# Substitutions in a minibinder against bacterial thioredoxin

Target, bacterial thioredoxin: MTQQLTKEEFLEKVFNFEEKKDWEYQGDKPALIDFYADWCGPCKMVAPVLEEISEEYGDKMHVYKVNTDEQQELSMAFGIQSIPSLLFIPMGEKPQMAQGALPKETLLQAMKEVLKVE

Starting binder: DRRELRREIRKLINLINNAEEIFDRAFRIHRAVFGEEDEDEEVARRRFRRFFERLFARMIRRQLERILRLLRAL

Computed backbone of the complex, before any changes:
Amino acid sequence: MTQQLTKEEFLEKVFNFEEKKDWEYQGDKPALIDFYADWCGPCKMVAPVLEEISEEYGDKMHVYKVNTDEQQELSMAFGIQSIPSLLFIPMGEKPQMAQGALPKETLLQAMKEVLKVE
Amino acid sequence: DRRELRREIRKLINLINNAEEIFDRAFRIHRAVFGEEDEDEEVARRRFRRFFERLFARMIRRQLERILRLLRAL
């Protein structure tokens, strides 16, 4: 099941940008974050795919979501110009962003290539 | 109610008055996450400024729309 993050939860689980100058991912597994809004049709199409991925790969990665209307600071800092935007967070490397409501096959390929999850 | 309306107006004023500080903070975080070690900071800052201005304008518009909804409820 995907977990929605508040700012405080993002600081705790992903990156504490209030205490750290450089990227330092705080999670124990690779992560995928869905930046979305409730009014966004394409976001609603990708959400069930991400729930499937969360259920299938929950032991190997985290799947989070961030409501861009509620978390405007995060949205600006991460350069969210369009939604959905998906942030792929590997272990030990900087994250990468993909834009759009991607099909499941494309998401699985990106998970394999970027997160090393399959 | 009028107290909520005043609060939302104050938030808008604070956003406008603190735009540069908000920019600096967002840029620092963005560069920490996505920045490249050999990229010139001034070039990166200029690129981010164009992006930030669009997002900040959108944020201001949304705050104004919220204020207008509260006015109609009076």
């Amino acid at each position: 099941m995907t977990q929605q993050l508040t700012k405080e939860e993002f600081l705790e689980k992903v990156f504490n940008f209030e205490e750290k100058k450089d990227w330092e991912y705080q999670g124990d597994k690779p992560a995928l974050i869905d930046f979305y809004a409730d009014w966004c049709g394409p976001c609603k199409m990708v959400a069930p795919v991400l729930e499937e991925i969360s259920e299938e790969y929950g032991d190997k990665m985290h799947v989070y979501k961030v409501n861009t209307d509620e978390q405007q600071e995060l949205s600006m800092a991460f350069g969210i110009q369009s939604i959905p935007s998906l942030l792929f967070i590997p272990m030990g490397e900087k994250p990468q962003m993909a834009q759009g409501a991607l099909p499941k096959e494309t998401l699985l390929q990106a998970m394999k290539e970027v997160l090393k999850v399959e | 109610d009028r107290r909520e309306l005043r609060r939302e107006i104050r938030k808008l004023i604070n956003l406008i008055n603190n735009a540069e500080e908000i920019f600096d903070r967002a840029f620092r975080i963005h560069r920490a996450v996505f920045g490249e070690e050999d990229e010139d900071e001034e070039v990166a800052r200029r690129r981010f400024r164009r992006f930030f201005e669009r997002l900040f304008a959108r944020m201001i518009r949304r705050q104004l729309e919220r204020i207008l909804r509260l006015l109609r409820a009076l």

All structures and outcomes here are computed predictions, untested by experiment.

## Mutant 1

Problem: The starting binder is the first template, meaning the best design so far. Does its Ile29Phe, Met59Asn mutant bind better or worse?

Solution: Worse; predicted binding drops. In helix 1, Phe29 keeps isoleucine's contacts with target Phe17 and Ala77 and adds Phe10, Phe15 and Phe78, but nearby binder residues lose contacts, suggesting crowding. In helix 2, Asn59 trades packing against target Gln72 and Met76 for a hydrogen bond to Gln72. Neither substitution is kept.

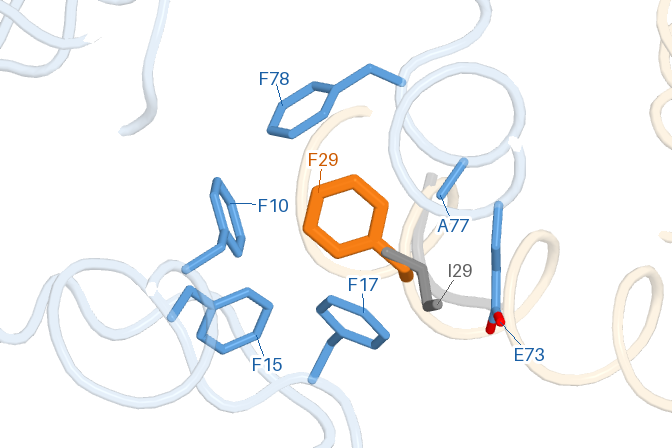
Ile29Phe beside target Phe10, Phe15, Phe17 and Phe78, with the old side chain gray, the new one orange and target residues blue. The close-ups each come from a single predicted structure, whose polar contacts are dashed; the description keeps to bonds found in a majority of the models.

## Mutant 2

Problem: Is binding lower or higher after Ile29Ala and Arg54Val?

Solution: Much lower in the prediction, so the template stays. The short Ala29 still touches target Phe17 but no longer reaches Ala77, perhaps leaving a hydrophobic gap. In helix 2, Val54 cannot make arginine's hydrogen bond to target Gln81.

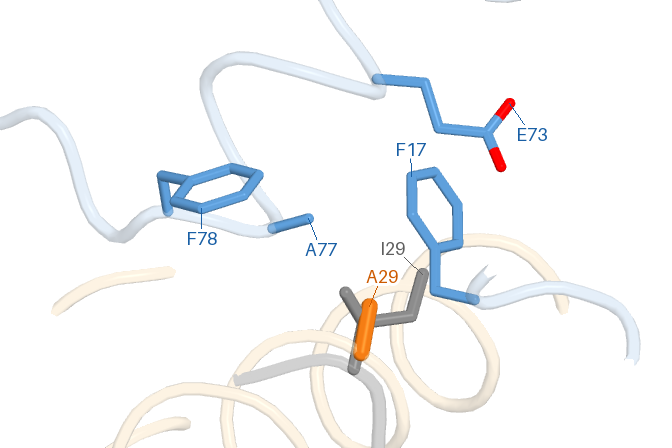
Ile29Ala with target Phe17, Ala77 and Phe78.

## Mutant 3

Problem: Is the Ala26Trp, Gly35Gln mutant better than, worse than or the same as the template?

Solution: Far worse as modelled, and it is discarded. No reliable bound structure emerges, so explanations are tentative. Binder Ala26 grazes target Ala77, where tryptophan may not fit. Binder Gly35 hydrogen-bonds through its backbone to target Lys94, from a loop whose shape may need glycine.

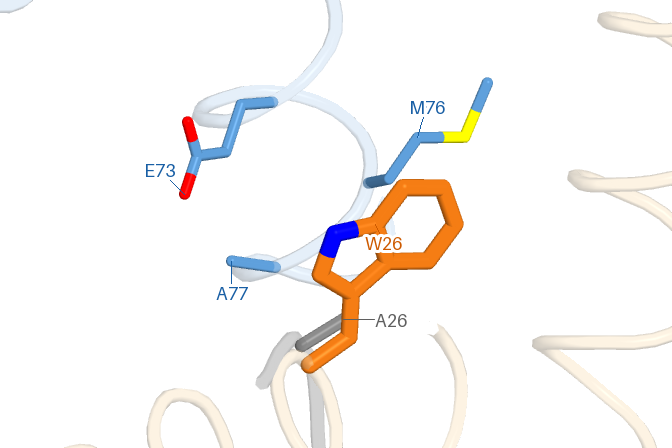
Ala26Trp with target Glu73, Met76 and Ala77.

## Mutant 4

Problem: Would Arg28Phe, His30Leu and Arg62Met give a better binder?

Solution: No, a predicted weaker one, so none is kept. Phe28 lies against target Phe17 and Lys21 but gives up arginine's hydrogen bond to the Phe17 backbone. Leu30 only brushes target Ala77 and Phe78, where histidine packs. Met62 exchanges a salt bridge to target Asp69 for contact with Trp39. The new nonpolar contacts apparently do not repay these losses.

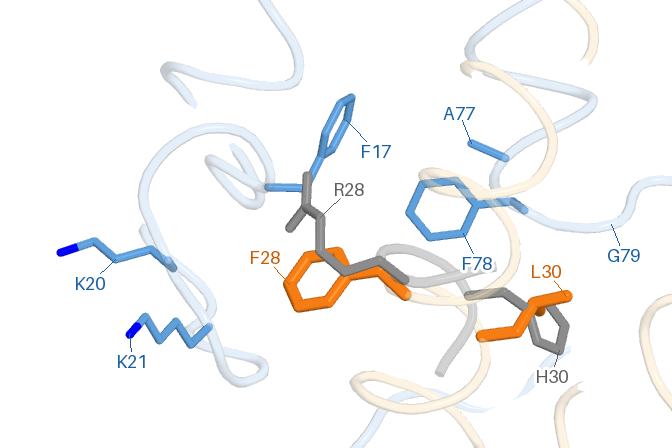
Arg28Phe and His30Leu with target Phe17, Lys21, Ala77 and Phe78.

## Mutant 5

Problem: Do Arg25Ala, Phe51Tyr and Arg62Leu compromise recognition of the target?

Solution: Yes, predicted recognition suffers, and the template stands. Ala25 escapes the like charge of target Lys7 and touches Phe17 and Glu73, but forfeits salt bridges to Glu18 and Glu73. Tyr51 retains target Gly79 while losing Ile80 and Gln81 in the same loop. Leu62 cannot pair with target Asp69. Lost charge pairing and reduced loop packing may both matter.

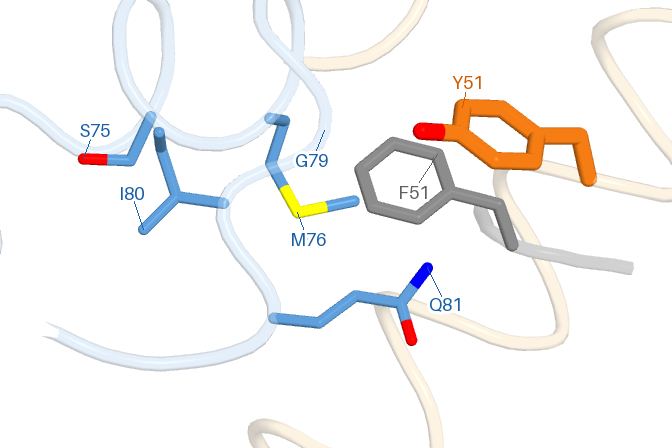
Phe51Tyr with target Gly79, Ile80 and Gln81.

## Mutant 6

Problem: Does the Ile29Gln, Leu55Gln mutant bind better or worse than the template?

Solution: Neither; predicted binding is about the same, and the template is unchanged. Gln29 preserves packing with target Phe17 and Ala77, suggesting that size matters more here than strict hydrophobicity. Gln55 keeps target Met76 but loses Ile80. Hydrogen bonds from binder Arg28 and Arg54 also disappear, so they seem dispensable.

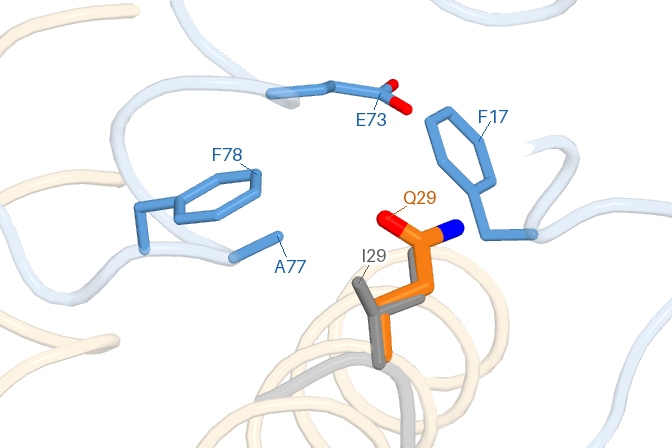
Ile29Gln with target Phe17, Ala77 and Phe78.

## Mutant 7

Problem: Is binding lower or higher after Val33Met and Phe51His?

Solution: Predicted binding is lower, so both are dropped. The longer Met33 stays against target Phe15, Trp23 and Phe78 but loses Pro95. His51 touches and hydrogen-bonds to target Gln81 while leaving Gly79 and Ile80. Either a poorer fit among the aromatic rings or thinner coverage of that loop could be responsible.

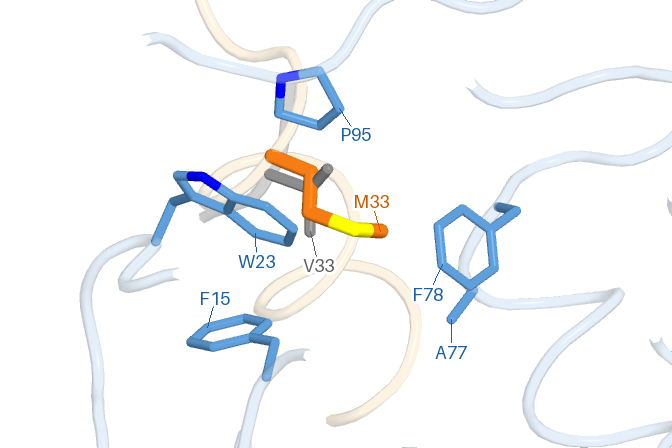
Val33Met with target Phe15, Trp23, Phe78 and Pro95.

## Mutant 8

Problem: Is the Val33Ala, Met59Ile mutant better, worse or the same at binding?

Solution: Better by prediction, and it becomes the template. Ala33 keeps target Trp23 and Pro95 while releasing Phe15 and Phe78. Ile59 covers target Gln72 and Met76, as methionine does. Binder Ile22, Ile29 and Leu55 gain packing with target Met76, Phe78 and Gly79, respectively. The small, helix-favoring alanine may let the binder settle more snugly, although the less flexible Ile59 could also contribute.

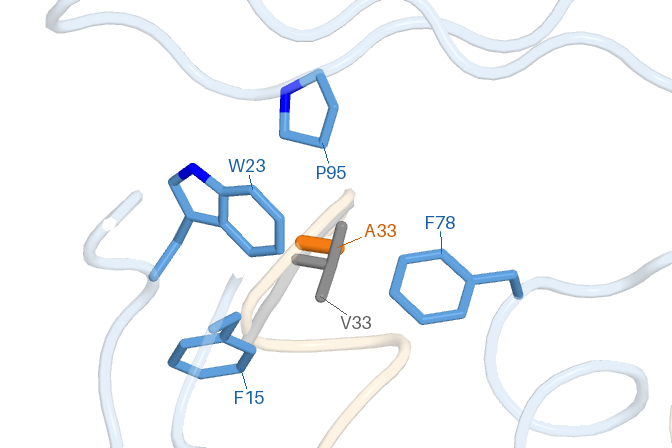
Val33Ala with target Phe15, Trp23, Phe78 and Pro95.

## Mutant 9

Problem: Would adding Ala26Trp, Ala32Val and Phe56Tyr give a better binder?

Solution: No, it is predicted to be far worse and is set aside. The complex cannot be modelled with confidence. In the template, Ala26 rests against target Met76 and Ala77, Ala32 against target Phe15 and Asp22, and Phe56 against target Met76. Each substitution adds bulk at an existing contact. Tryptophan at binder position 26 is again a suspect, though never tested alone.

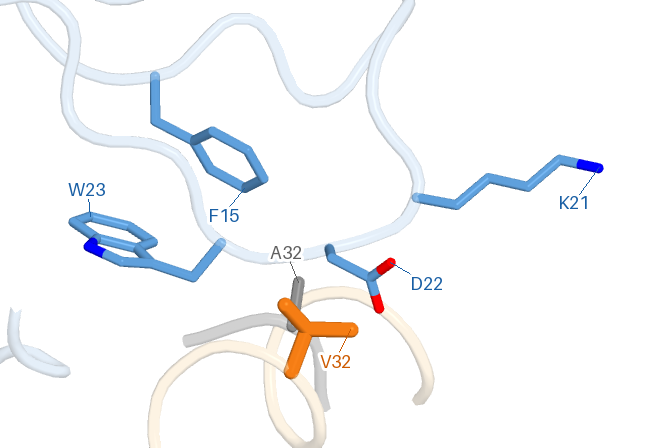
Ala32Val with target Phe15, Asp22 and Trp23.

## Mutant 10

Problem: Do Asn18His, Phe51Leu and Phe56His compromise recognition?

Solution: No, predicted recognition improves greatly, and all three enter the template. Binder position 18 has no stable target contact before or after. In helix 2, Leu51 lies against target Gln81 and His56 against target Met76, just as the phenylalanines do. Smaller side chains may fit these sites more easily, but the contacts do not explain the gain.

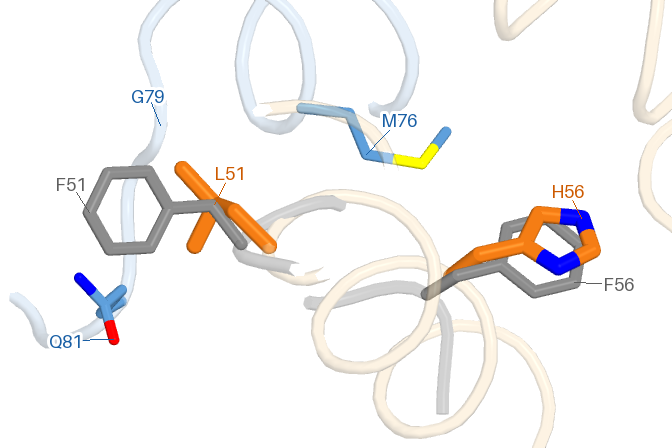
Phe51Leu and Phe56His with target Met76, Gly79 and Gln81.

## Mutant 11

Problem: Does the Asn14Arg, Ile60Thr mutant bind better or worse than the template?

Solution: Neither; computed binding is about level, and it is not adopted. Asn14 in helix 1 hardly reaches target Glu73, whereas the longer, positive Arg14 forms a salt bridge with it. Binder Arg25 loses its own bridge to that glutamate, possibly offsetting the gain. Neither residue at binder position 60 engages the target steadily.

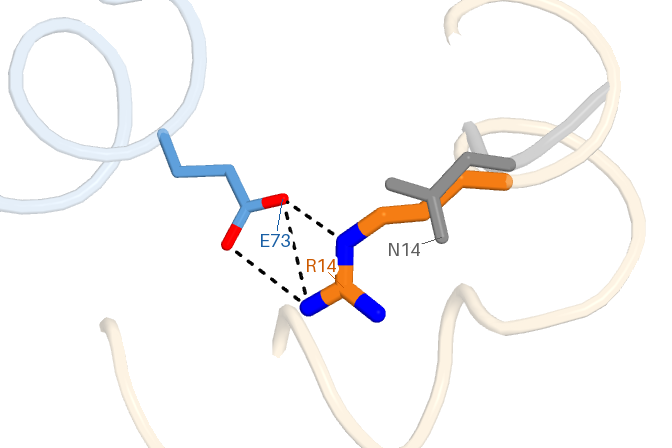
Asn14Arg with target Glu73.

## Mutant 12

Problem: Is binding lower or higher after Arg7His, Asn14Arg and Arg47Lys?

Solution: Neither; it is predicted to be essentially the same, so the template stays. Binder positions 7 and 47 make no lasting target contact in either form. Arg14 again pairs with target Glu73, now without displacing binder Arg25. The bridge itself thus seems worth little, as is common for charge pairs competing with water.

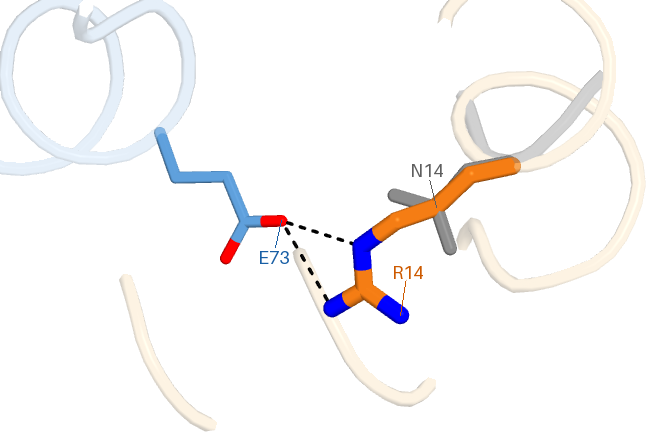
Asn14Arg beside target Glu73.

## Mutant 13

Problem: Is the Ile22Lys, His56Tyr, Arg58Tyr mutant better, worse or the same at binding?

Solution: Far worse as computed, and none is kept. Lys22 shifts from target Glu73 to Met76, bringing a charge toward a hydrophobic side chain. Tyr56 still touches that methionine, but binder Leu55 loses it. Tyr58 drops arginine's hydrogen bond to the target's Gln81 backbone and only skims Trp39. Disturbed packing around target Met76 and the missing bond are both plausible causes.

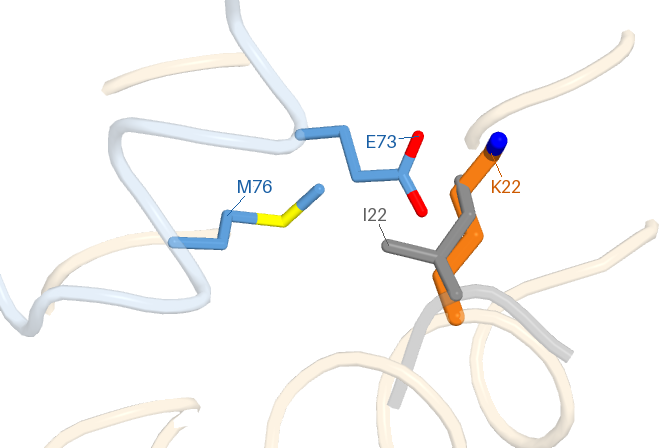
Ile22Lys with target Glu73 and Met76.

## Mutant 14

Problem: Would Ala26Tyr and Ile29Val give a better binder?

Solution: No, a much weaker one is predicted, so the template stands. Val29 keeps isoleucine's target partners, Phe17, Ala77 and Phe78. Tyr26 reaches beyond target Ala77 to Met76 and Glu73, hydrogen-bonding to the latter. However, binder His30 loses its hydrogen bond to the target's Ala77 backbone, and binder His56 leaves target Met76. The large ring probably makes its contacts at the expense of the surrounding fit.

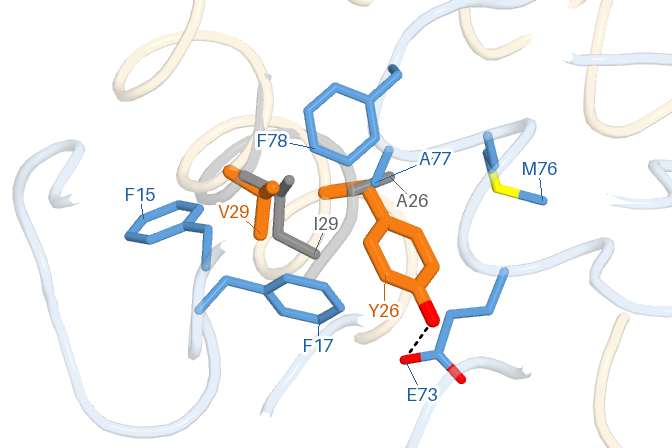
Ala26Tyr and Ile29Val with target Phe17, Glu73, Met76, Ala77 and Phe78.

## Mutant 15

Problem: Do Asn14Arg and Leu68Glu compromise recognition?

Solution: No, predicted recognition is essentially unaffected, and the template is retained. Arg14 again turns a glancing contact with target Glu73 into a salt bridge. Binder position 68, late in helix 2, has no regular target partner before or after, which may be why a charge is tolerated.

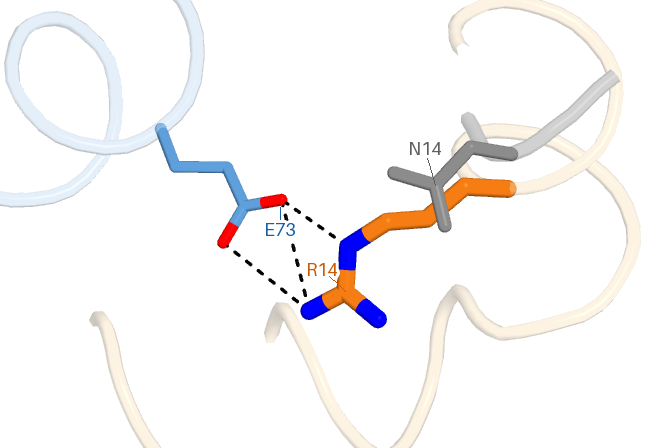
Asn14Arg and target Glu73.

## Mutant 16

Problem: Does the Asn14Arg, Ala19Gly mutant bind better or worse than the template?

Solution: Neither; modelled binding is about the same, and both substitutions are left out. Arg14 bridges to target Glu73, once more without evident benefit. Glycine can destabilize a helix, but binder position 19 makes no steady target contact either way, and no net cost appears.

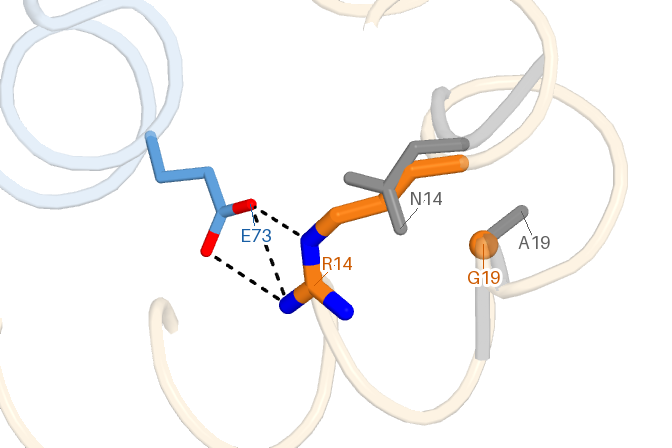
Asn14Arg and Ala19Gly with target Glu73.

## What the target wants

The best design is mutant 10, carrying Asn18His, Val33Ala, Phe51Leu, Phe56His and Met59Ile. It is predicted to bind far better than the starting binder, with a confidently modelled interface.

Final binder: DRRELRREIRKLINLINHAEEIFDRAFRIHRAAFGEEDEDEEVARRRFRRLFERLHARIIRRQLERILRLLRAL

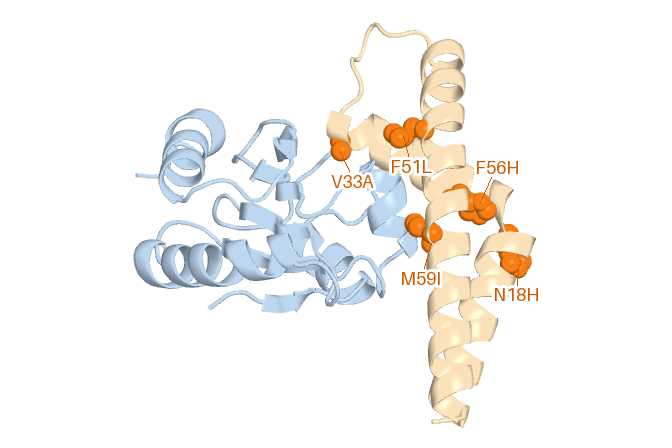
The final complex, with the target pale blue, the binder pale orange and side chains that differ from the start as orange spheres.

The predictions favor a closely fitted, largely hydrophobic interface. On binder helix 1, they favor a medium-sized residue at 29 against target Phe17, Ala77 and Phe78, flanked by alanines at 26, 32 and 33. Binder Phe34 covers target Phe78, Leu87 and Pro95. On helix 2, Phe52, Leu55, His56 and Ile59 surround target Met76, while the aliphatic Leu51 meets target Gln81.

Polar contacts complete the modelled site. Binder Lys11, Arg25 and Arg66 supply positive charge for target Asp69, Glu70 and Glu73. Binder His30 and Arg58 hydrogen-bond to the target backbone, and binder Gly35 to target Lys94. Another arginine at binder position 14 brings no evident gain.

Above all, the predictions disfavor a large aromatic residue at binder position 26. Tyrosine at 56, phenylalanine or alanine at 29, methionine at 33, tyrosine or histidine at 51, and replacement of Arg62 also appear only in mutants predicted to bind less well. Because every substitution comes with others, these preferences are inferences, but together they favor side chains that fit the available space over those that merely add contacts.